The target is ferrous iron transport protein A from an Acholeplasmataceae bacterium, or possibly one domain of it. Its binding site spans a helical face, an exposed strand and a neighbouring loop. The binder is a nanobody, numbered here sequentially along its chain. All structures and changes in binding come from computation, not measurement.

Target sequence: MRKLVSLNMLKIGQTLSVRELSGPKDIKYKLYDLGITKGVKLTLISKSPLGDPFNILVRGYNLAIEKELAIKIKGTLL

Starting nanobody: QVQLQESGGGLVQPGGSLRLSCSASGSGYILYSMGWYRQALGKQRELVANINTGGNTWYIDSVKGRFTISRDNAKNMVYLQMNSLKPEDTAVYFCNANMRRLGVRYIIQSYWGQGTQVTVSS

A model of the two together, with the target as the first chain:
Amino acid sequence: MRKLVSLNMLKIGQTLSVRELSGPKDIKYKLYDLGITKGVKLTLISKSPLGDPFNILVRGYNLAIEKELAIKIKGTLL
Amino acid sequence: QVQLQESGGGLVQPGGSLRLSCSASGSGYILYSMGWYRQALGKQRELVANINTGGNTWYIDSVKGRFTISRDNAKNMVYLQMNSLKPEDTAVYFCNANMRRLGVRYIIQSYWGQGTQVTVSS
Repeated sequence: MRKLVSLNMLKIGQTLSVRELSGPKDIKYKLYDLGITKGVKLTLISKSPLGDPFNILVRGYNLAIEKELAIKIKGTLL
Repeated sequence: QVQLQESGGGLVQPGGSLRLSCSASGSGYILYSMGWYRQALGKQRELVANINTGGNTWYIDSVKGRFTISRDNAKNMVYLQMNSLKPEDTAVYFCNANMRRLGVRYIIQSYWGQGTQVTVSS
């Protein structure tokens, strides 16, 4: 079984397959609305050199998120 | 609702200086960072300098020691002082702001100005 890592721990260009989403129900529903569900692939496209935001590719579109949200998305590194 | 407006571009001789300014207008946002990107003809847009609300700065290596980014925290303004300009600095310079709307958690939106031309040539 592969190790789970948080999205915030990826290097630029790495892809994560989502396995766990943490946080309150309203946050999980927001993630679902954005197309971030179990089994979805997320690629880290860029990261601000000063921290936030994390710019990810998901389902063919770009999305910029806070570090606090990136921490809540865990999965297996591909 | 958020609008960025750049000024200060122009034509300058090598070794000269320019100061770019950018204002971000609008309310109901939390600012994360502001910065300057540039795009030379036929090239991809690249980050030149970035500053966050805590005052931390970052510069691309090719401008370190020549360019200084600063901001006015009270006015949501960012400045780029460009000294010792070289022909390779010729580009359209774009102001960028990364913000989150109040009431919308976790999603950061990037806003861009229209760009200001900087030309360094004799």

At the start, the nanobody's CDR3 loop pairs backbone to backbone with target A64 and E66, while its I107 rests against target L34 and L63. CDR2 covers target P49 and L50, and CDR1 reaches D52 and E66. Each round mutates the baseline, the best design so far, and is compared with it.

Problem: What does L102P+I108S do in round 1?

Solution: Predicted affinity increases, and both CDR3 mutations are carried forward. Position 102 has no lasting target contact with either residue. Serine at 108 gives up the isoleucine's packing against target P53, A64, I65 and E66 but keeps the backbone hydrogen bond to A64. Meanwhile, binder Y32 gains contact with P53, N98 with A64, and Y106 adds a hydrogen bond with E66. The smaller side chain may let its neighbours settle closer, or proline may stiffen the loop.

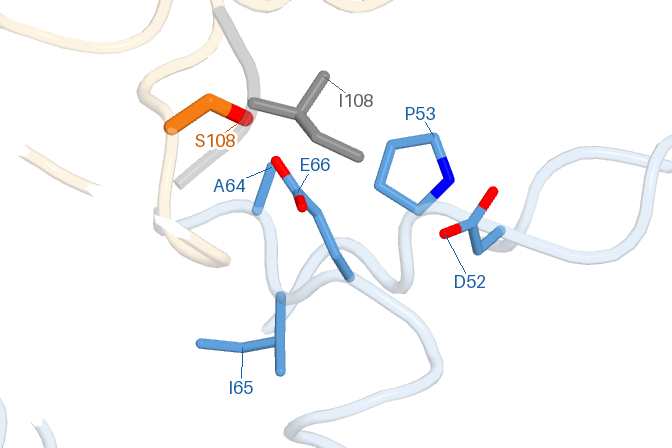
I108S near target P53, A64, I65 and E66, with the old side chain gray, the new one orange and target residues blue. Only one of the repeated predictions is pictured each time, with dashes for its possible hydrogen bonds; the description keeps to bonds found in a majority of the models.

Problem: How does N56Y+R105P+Y106V fare in round 2?

Solution: The modelled interaction gets much weaker, with no reliable placement of the nanobody, so the baseline stays. N56, in CDR2, only grazed target L50. In CDR3, however, R105 formed a salt bridge with target D26, and Y106 lay against I27, E68 and L69 while hydrogen bonding to E66 and E68. Proline cannot supply the charge and valine lacks the ring's reach, so the CDR3 changes are plausible causes.

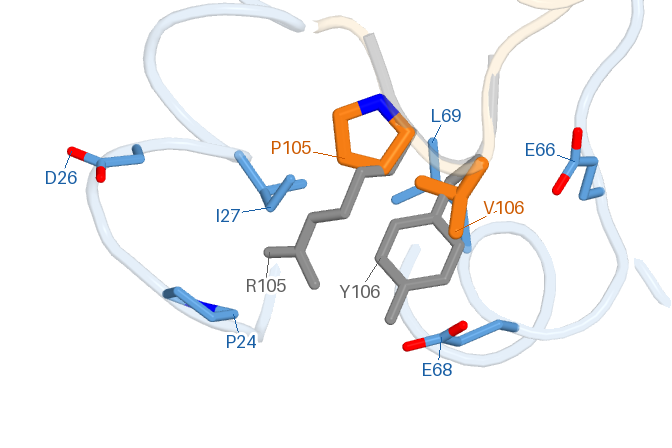
Y106V and R105P with target D26, I27, E66, E68 and L69.

Problem: What follows from Y32L+I51L+I107D in round 3?

Solution: Predicted affinity decreases sharply, no dependable complex emerges, and the mutations are dropped. Y32, in CDR1, touched target D52, P53 and E66, while I51, in CDR2, hardly met the target. I107 sat among target L31, L34, L63 and L69. Burying a charged aspartate among leucines is costly, making I107D the likeliest culprit, though it is not tested alone.

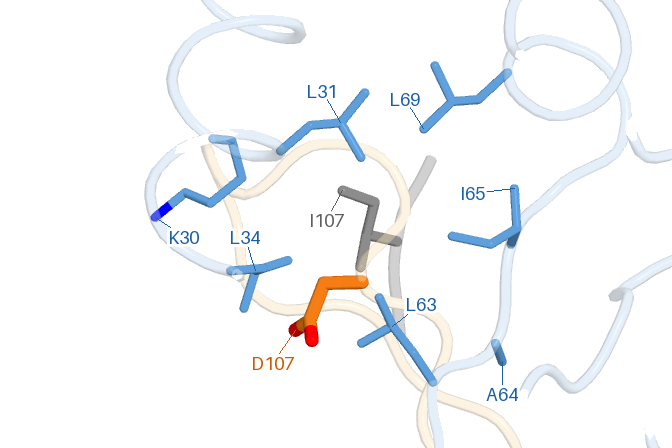
I107D, laid onto the earlier design's pose, with target L31, L34, L63 and L69.

Problem: Round 4 brings Y32K+N56F+Y106H. What happens?

Solution: The modelled interaction gets far weaker and its geometry is uncertain, leaving the baseline in place. Lysine at 32 might seem suited to the acidic target D52 and E66, but any benefit is not enough. Histidine at 106 is shorter and more polar than tyrosine and may fit less well against target I27 and L69. The share due to N56F, beside target L50, is unknown.

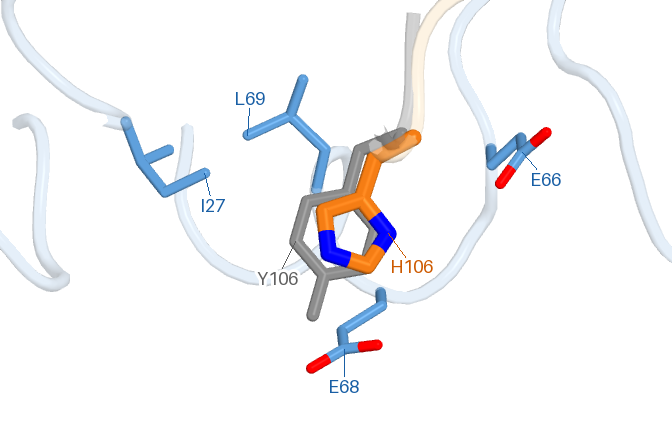
Y106H with target I27, E66, E68 and L69.

Problem: What is the effect of S33Q+N56L in round 5?

Solution: The modelled interaction gets stronger, and this becomes the baseline. In CDR1, S33 only brushed target P53. The longer glutamine hydrogen bonds to target S48 and the backbone of D52, and lies against L50 and P53. In CDR2, leucine at 56 turns a glancing contact with L50 into hydrophobic packing. Binder N98 loses its contact with A64, but the better coverage of the target loop seems to outweigh that.

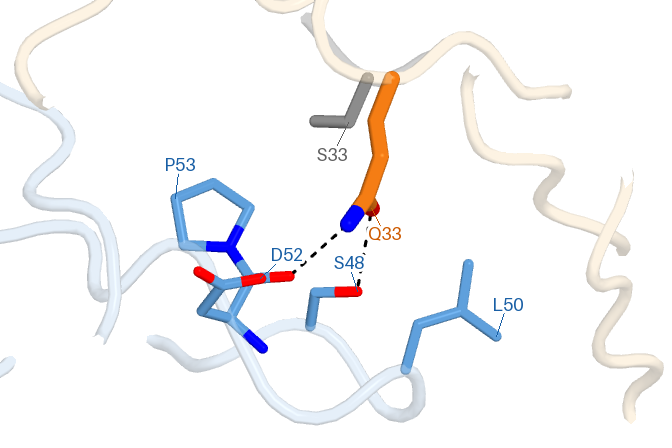
S33Q with target S48, L50, D52 and P53.

Problem: How does the design respond to I51N+S108E in round 6?

Solution: Predicted affinity decreases steeply, with no trustworthy binding arrangement, and neither mutation is kept. S108 bonded to target A64 through its backbone, and glutamate there would bring a negative charge near target E66. I51 scarcely touched the target, but this position usually faces the nanobody's core, where asparagine could unsettle CDR2. Either might explain the loss.

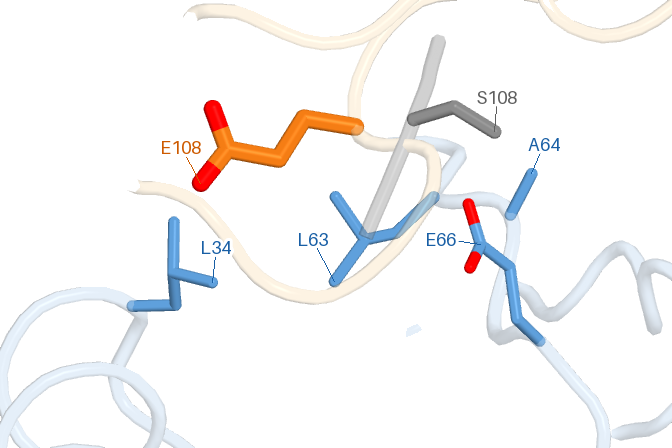
S108E, laid onto the earlier design's pose, with target L63, A64 and E66.

Problem: What comes of Y32N+S108W in round 7?

Solution: A large decrease in predicted affinity leaves the baseline unchanged. Y32 hydrogen bonded to target D52 and lay against P53 and E66, while S108 paired with A64. Tryptophan's broad double ring may fit poorly beside that backbone pairing, but the complex is too uncertain to show this or to separate the mutations.

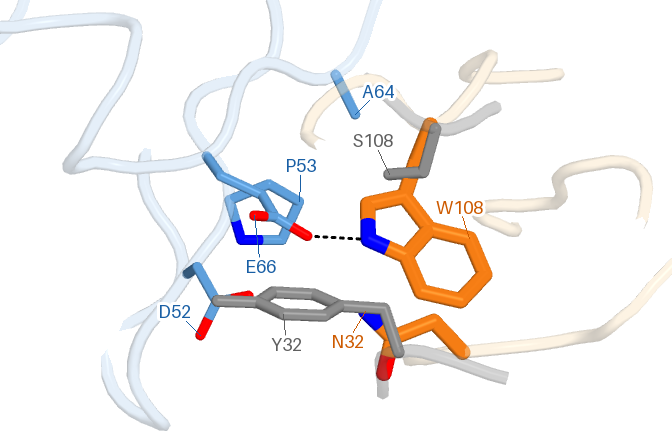
S108W and Y32N with target D52, P53, A64 and E66.

Problem: Where does W58S+S108Y lead in round 8?

Solution: The modelled interaction gets much weaker, no convincing pose appears, and the pair is set aside. W58, in CDR2, covered target P49 and L50, a nonpolar surface that a small polar serine can hardly shield. Tyrosine at 108 also adds bulk near target A64 and E66, and this round cannot tell the effects apart.

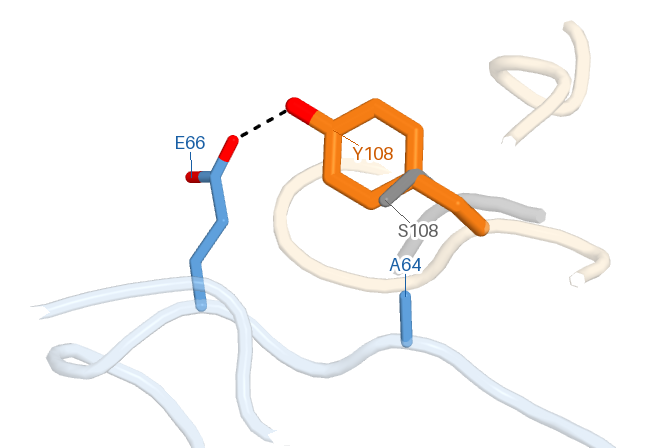
S108Y with target A64 and E66.

Problem: What does W58S+V104Y+S108Y do in round 9?

Solution: Predicted affinity again decreases greatly against the baseline, which stays, and the pose remains unresolved. The only difference from round 8 is in CDR3, where V104 just reached target K30. Whatever a larger ring offers there, it does not rescue the other mutations.

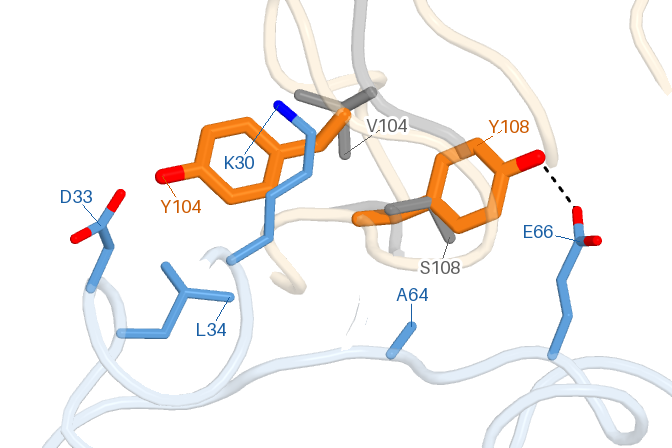
S108Y and V104Y with target K30, L34, A64 and E66.

Problem: How does G103A+Q109R fare in round 10?

Solution: Predicted affinity is essentially unchanged, and the baseline is retained. Alanine at 103 loses the glycine's faint contact with target K30. Arginine at 109 skims target N62 and L63, as glutamine did, and now L34, without forming a salt bridge. Binder I107 gains contact with I65. Both mutated CDR3 positions lie at the rim, which probably explains their small effect.

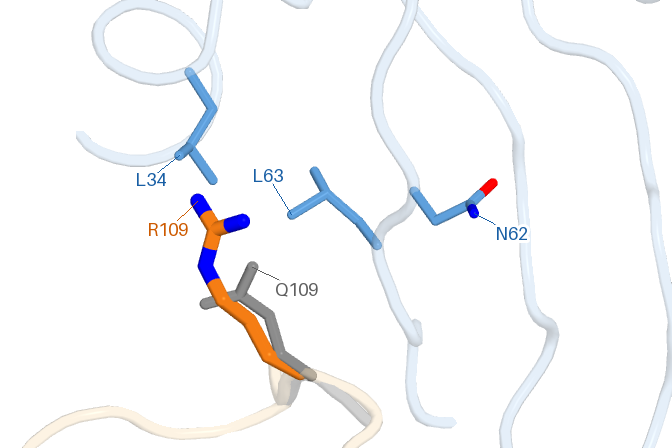
Q109R with target L34, N62 and L63.

Problem: Round 11 brings Y32G+V104Y+S108Y. What happens?

Solution: Predicted affinity increases, and all three mutations enter the baseline. Y104 rests against target K30 and L34, which valine hardly reached. Y108 keeps the backbone bond to A64 and adds packing and a hydrogen bond with E66. Glycine at 32 gives up the tyrosine's contacts with D52, P53 and E66. Elsewhere, binder R100 loses its salt bridge to E66, Y106 trades packing on I27 for E66, and I107 gains I65.

Round 9 had the same new tyrosines, but with Y32 present and W58 replaced. Keeping W58 may be decisive, or removing Y32 may make room for Y108 beside E66, or both.

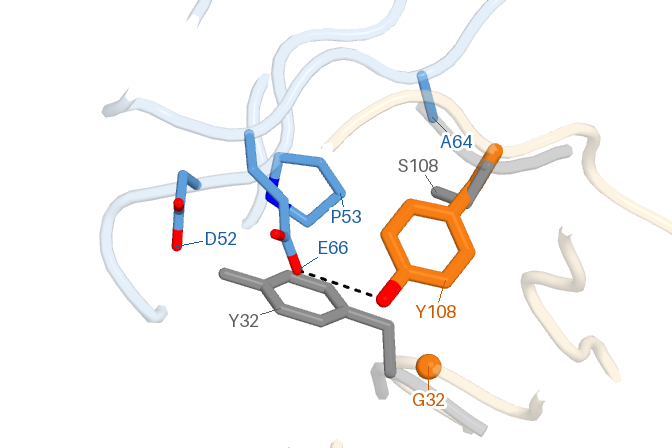
S108Y and Y32G with target D52, P53, A64 and E66.

Problem: What follows from N50F+W58L in round 12?

Solution: The modelled interaction gets far weaker, so these CDR2 mutations are discarded. F50 and L58 both contact target P49 and L50, but N50's hydrogen bond to target S48 is gone. Binder Q33 also leaves S48 and the D52 backbone, bonding to E66 instead. Extra nonpolar contact apparently cannot replace this polar network, and leucine may cover the loop less well than tryptophan.

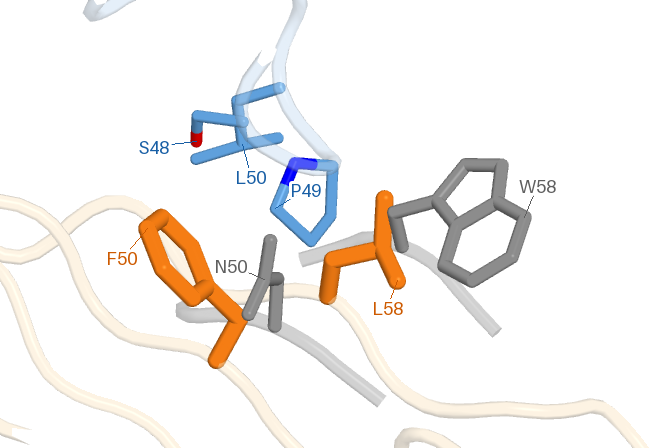
N50F and W58L with target S48, P49 and L50.

Problem: What is the effect of Q33M+G103T in round 13?

Solution: Predicted affinity decreases markedly, and the baseline holds. Methionine at 33 still lies against target L50 and P53 but lacks the amide that bonded to S48 and the D52 backbone. Threonine at 103 grazes K30, as glycine did. Binder N52 loses contact with L50, while Y106 regains I27. The missing hydrogen bonds are the likeliest cause, although threonine could also strain CDR3.

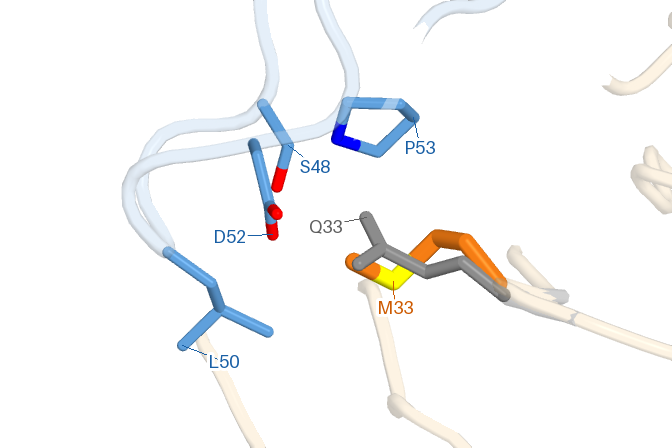
Q33M with target S48, L50, D52 and P53.

Problem: What comes of N98L+Y104T in round 14?

Solution: The modelled interaction gets considerably weaker, and neither CDR3 change is adopted. Leucine at 98 fits more closely against target P53 and A64 than asparagine did. Threonine at 104, however, loses L34 and hardly reaches K30. This suggests that the helix needs a large side chain here, though leucine may carry a cost of its own.

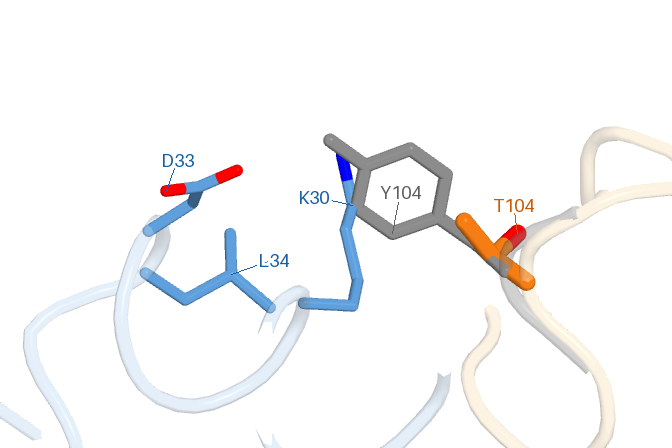
Y104T with target K30, D33 and L34.

Problem: Where does Q33S+Y104V lead in round 15?

Solution: Predicted affinity decreases substantially with these returns to the starting residues, so the baseline stays. S33 loses the hydrogen bonds to target S48 and D52 and only brushes P53, while V104 falls short of L34. Binder N98 regains A64 and Y106 regains I27 and a hydrogen bond to E68, without making up the difference. This agrees with rounds 13 and 14, though neither position is isolated.

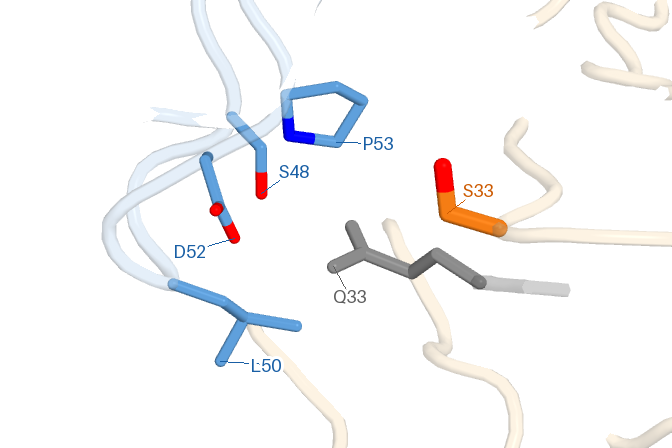
Q33S with target S48, L50, D52 and P53.

Problem: What does Y106F+I107N do in round 16?

Solution: The modelled interaction gets much weaker, no credible pose remains, and the pair is rejected. Phenylalanine keeps the ring that lay against target E66, E68 and L69, losing only the hydroxyl. Asparagine puts a polar amide where I107 nestled among target L31, L34, L63, I65 and L69. As in round 3, polarity at 107 is the more likely problem.

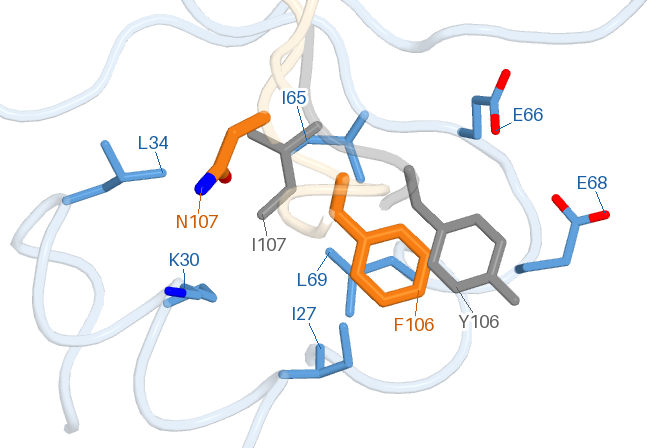
Y106F and I107N, laid onto the earlier design's pose, with target L34, I65, E66, E68 and L69.

The best design is the one from round 11, carrying Y32G+S33Q+N56L+L102P+V104Y+I108Y relative to the start. Its predicted affinity is far higher than the starting nanobody's, and its interface is modelled with confidence.

Final nanobody: QVQLQESGGGLVQPGGSLRLSCSASGSGYILGQMGWYRQALGKQRELVANINTGGLTWYIDSVKGRFTISRDNAKNMVYLQMNSLKPEDTAVYFCNANMRRPGYRYIYQSYWGQGTQVTVSS

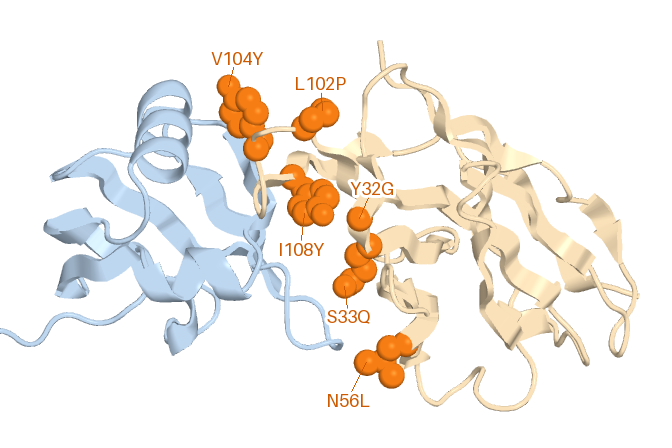
The whole final complex, with the target pale blue, the binder pale orange and side chains that differ from the start as orange spheres.

Along the target's strand and helices, the predictions favor a CDR3 that pairs its backbone with A64 and E66 and places a hydrophobic residue, I107, in the leucine-rich patch. Tyrosines surround it: Y104 against target K30 and L34, Y106 against E68 and L69, and Y108 bonding to E66, the last in company with glycine at binder position 32.

At the target's loop, they favor amides at binder Q33 and N50 to bond with S48, with Q33 also reaching the D52 backbone. Binder L47, N52, L56 and W58 cover the nonpolar P49 and L50.

They disfavor polar or charged residues at binder position 107, smaller side chains at 58, 104 and 106, glutamate or tryptophan at 108, and trading the amides at 33 and 50 for nonpolar groups. Since every round combines mutations, these single-position preferences remain inferences.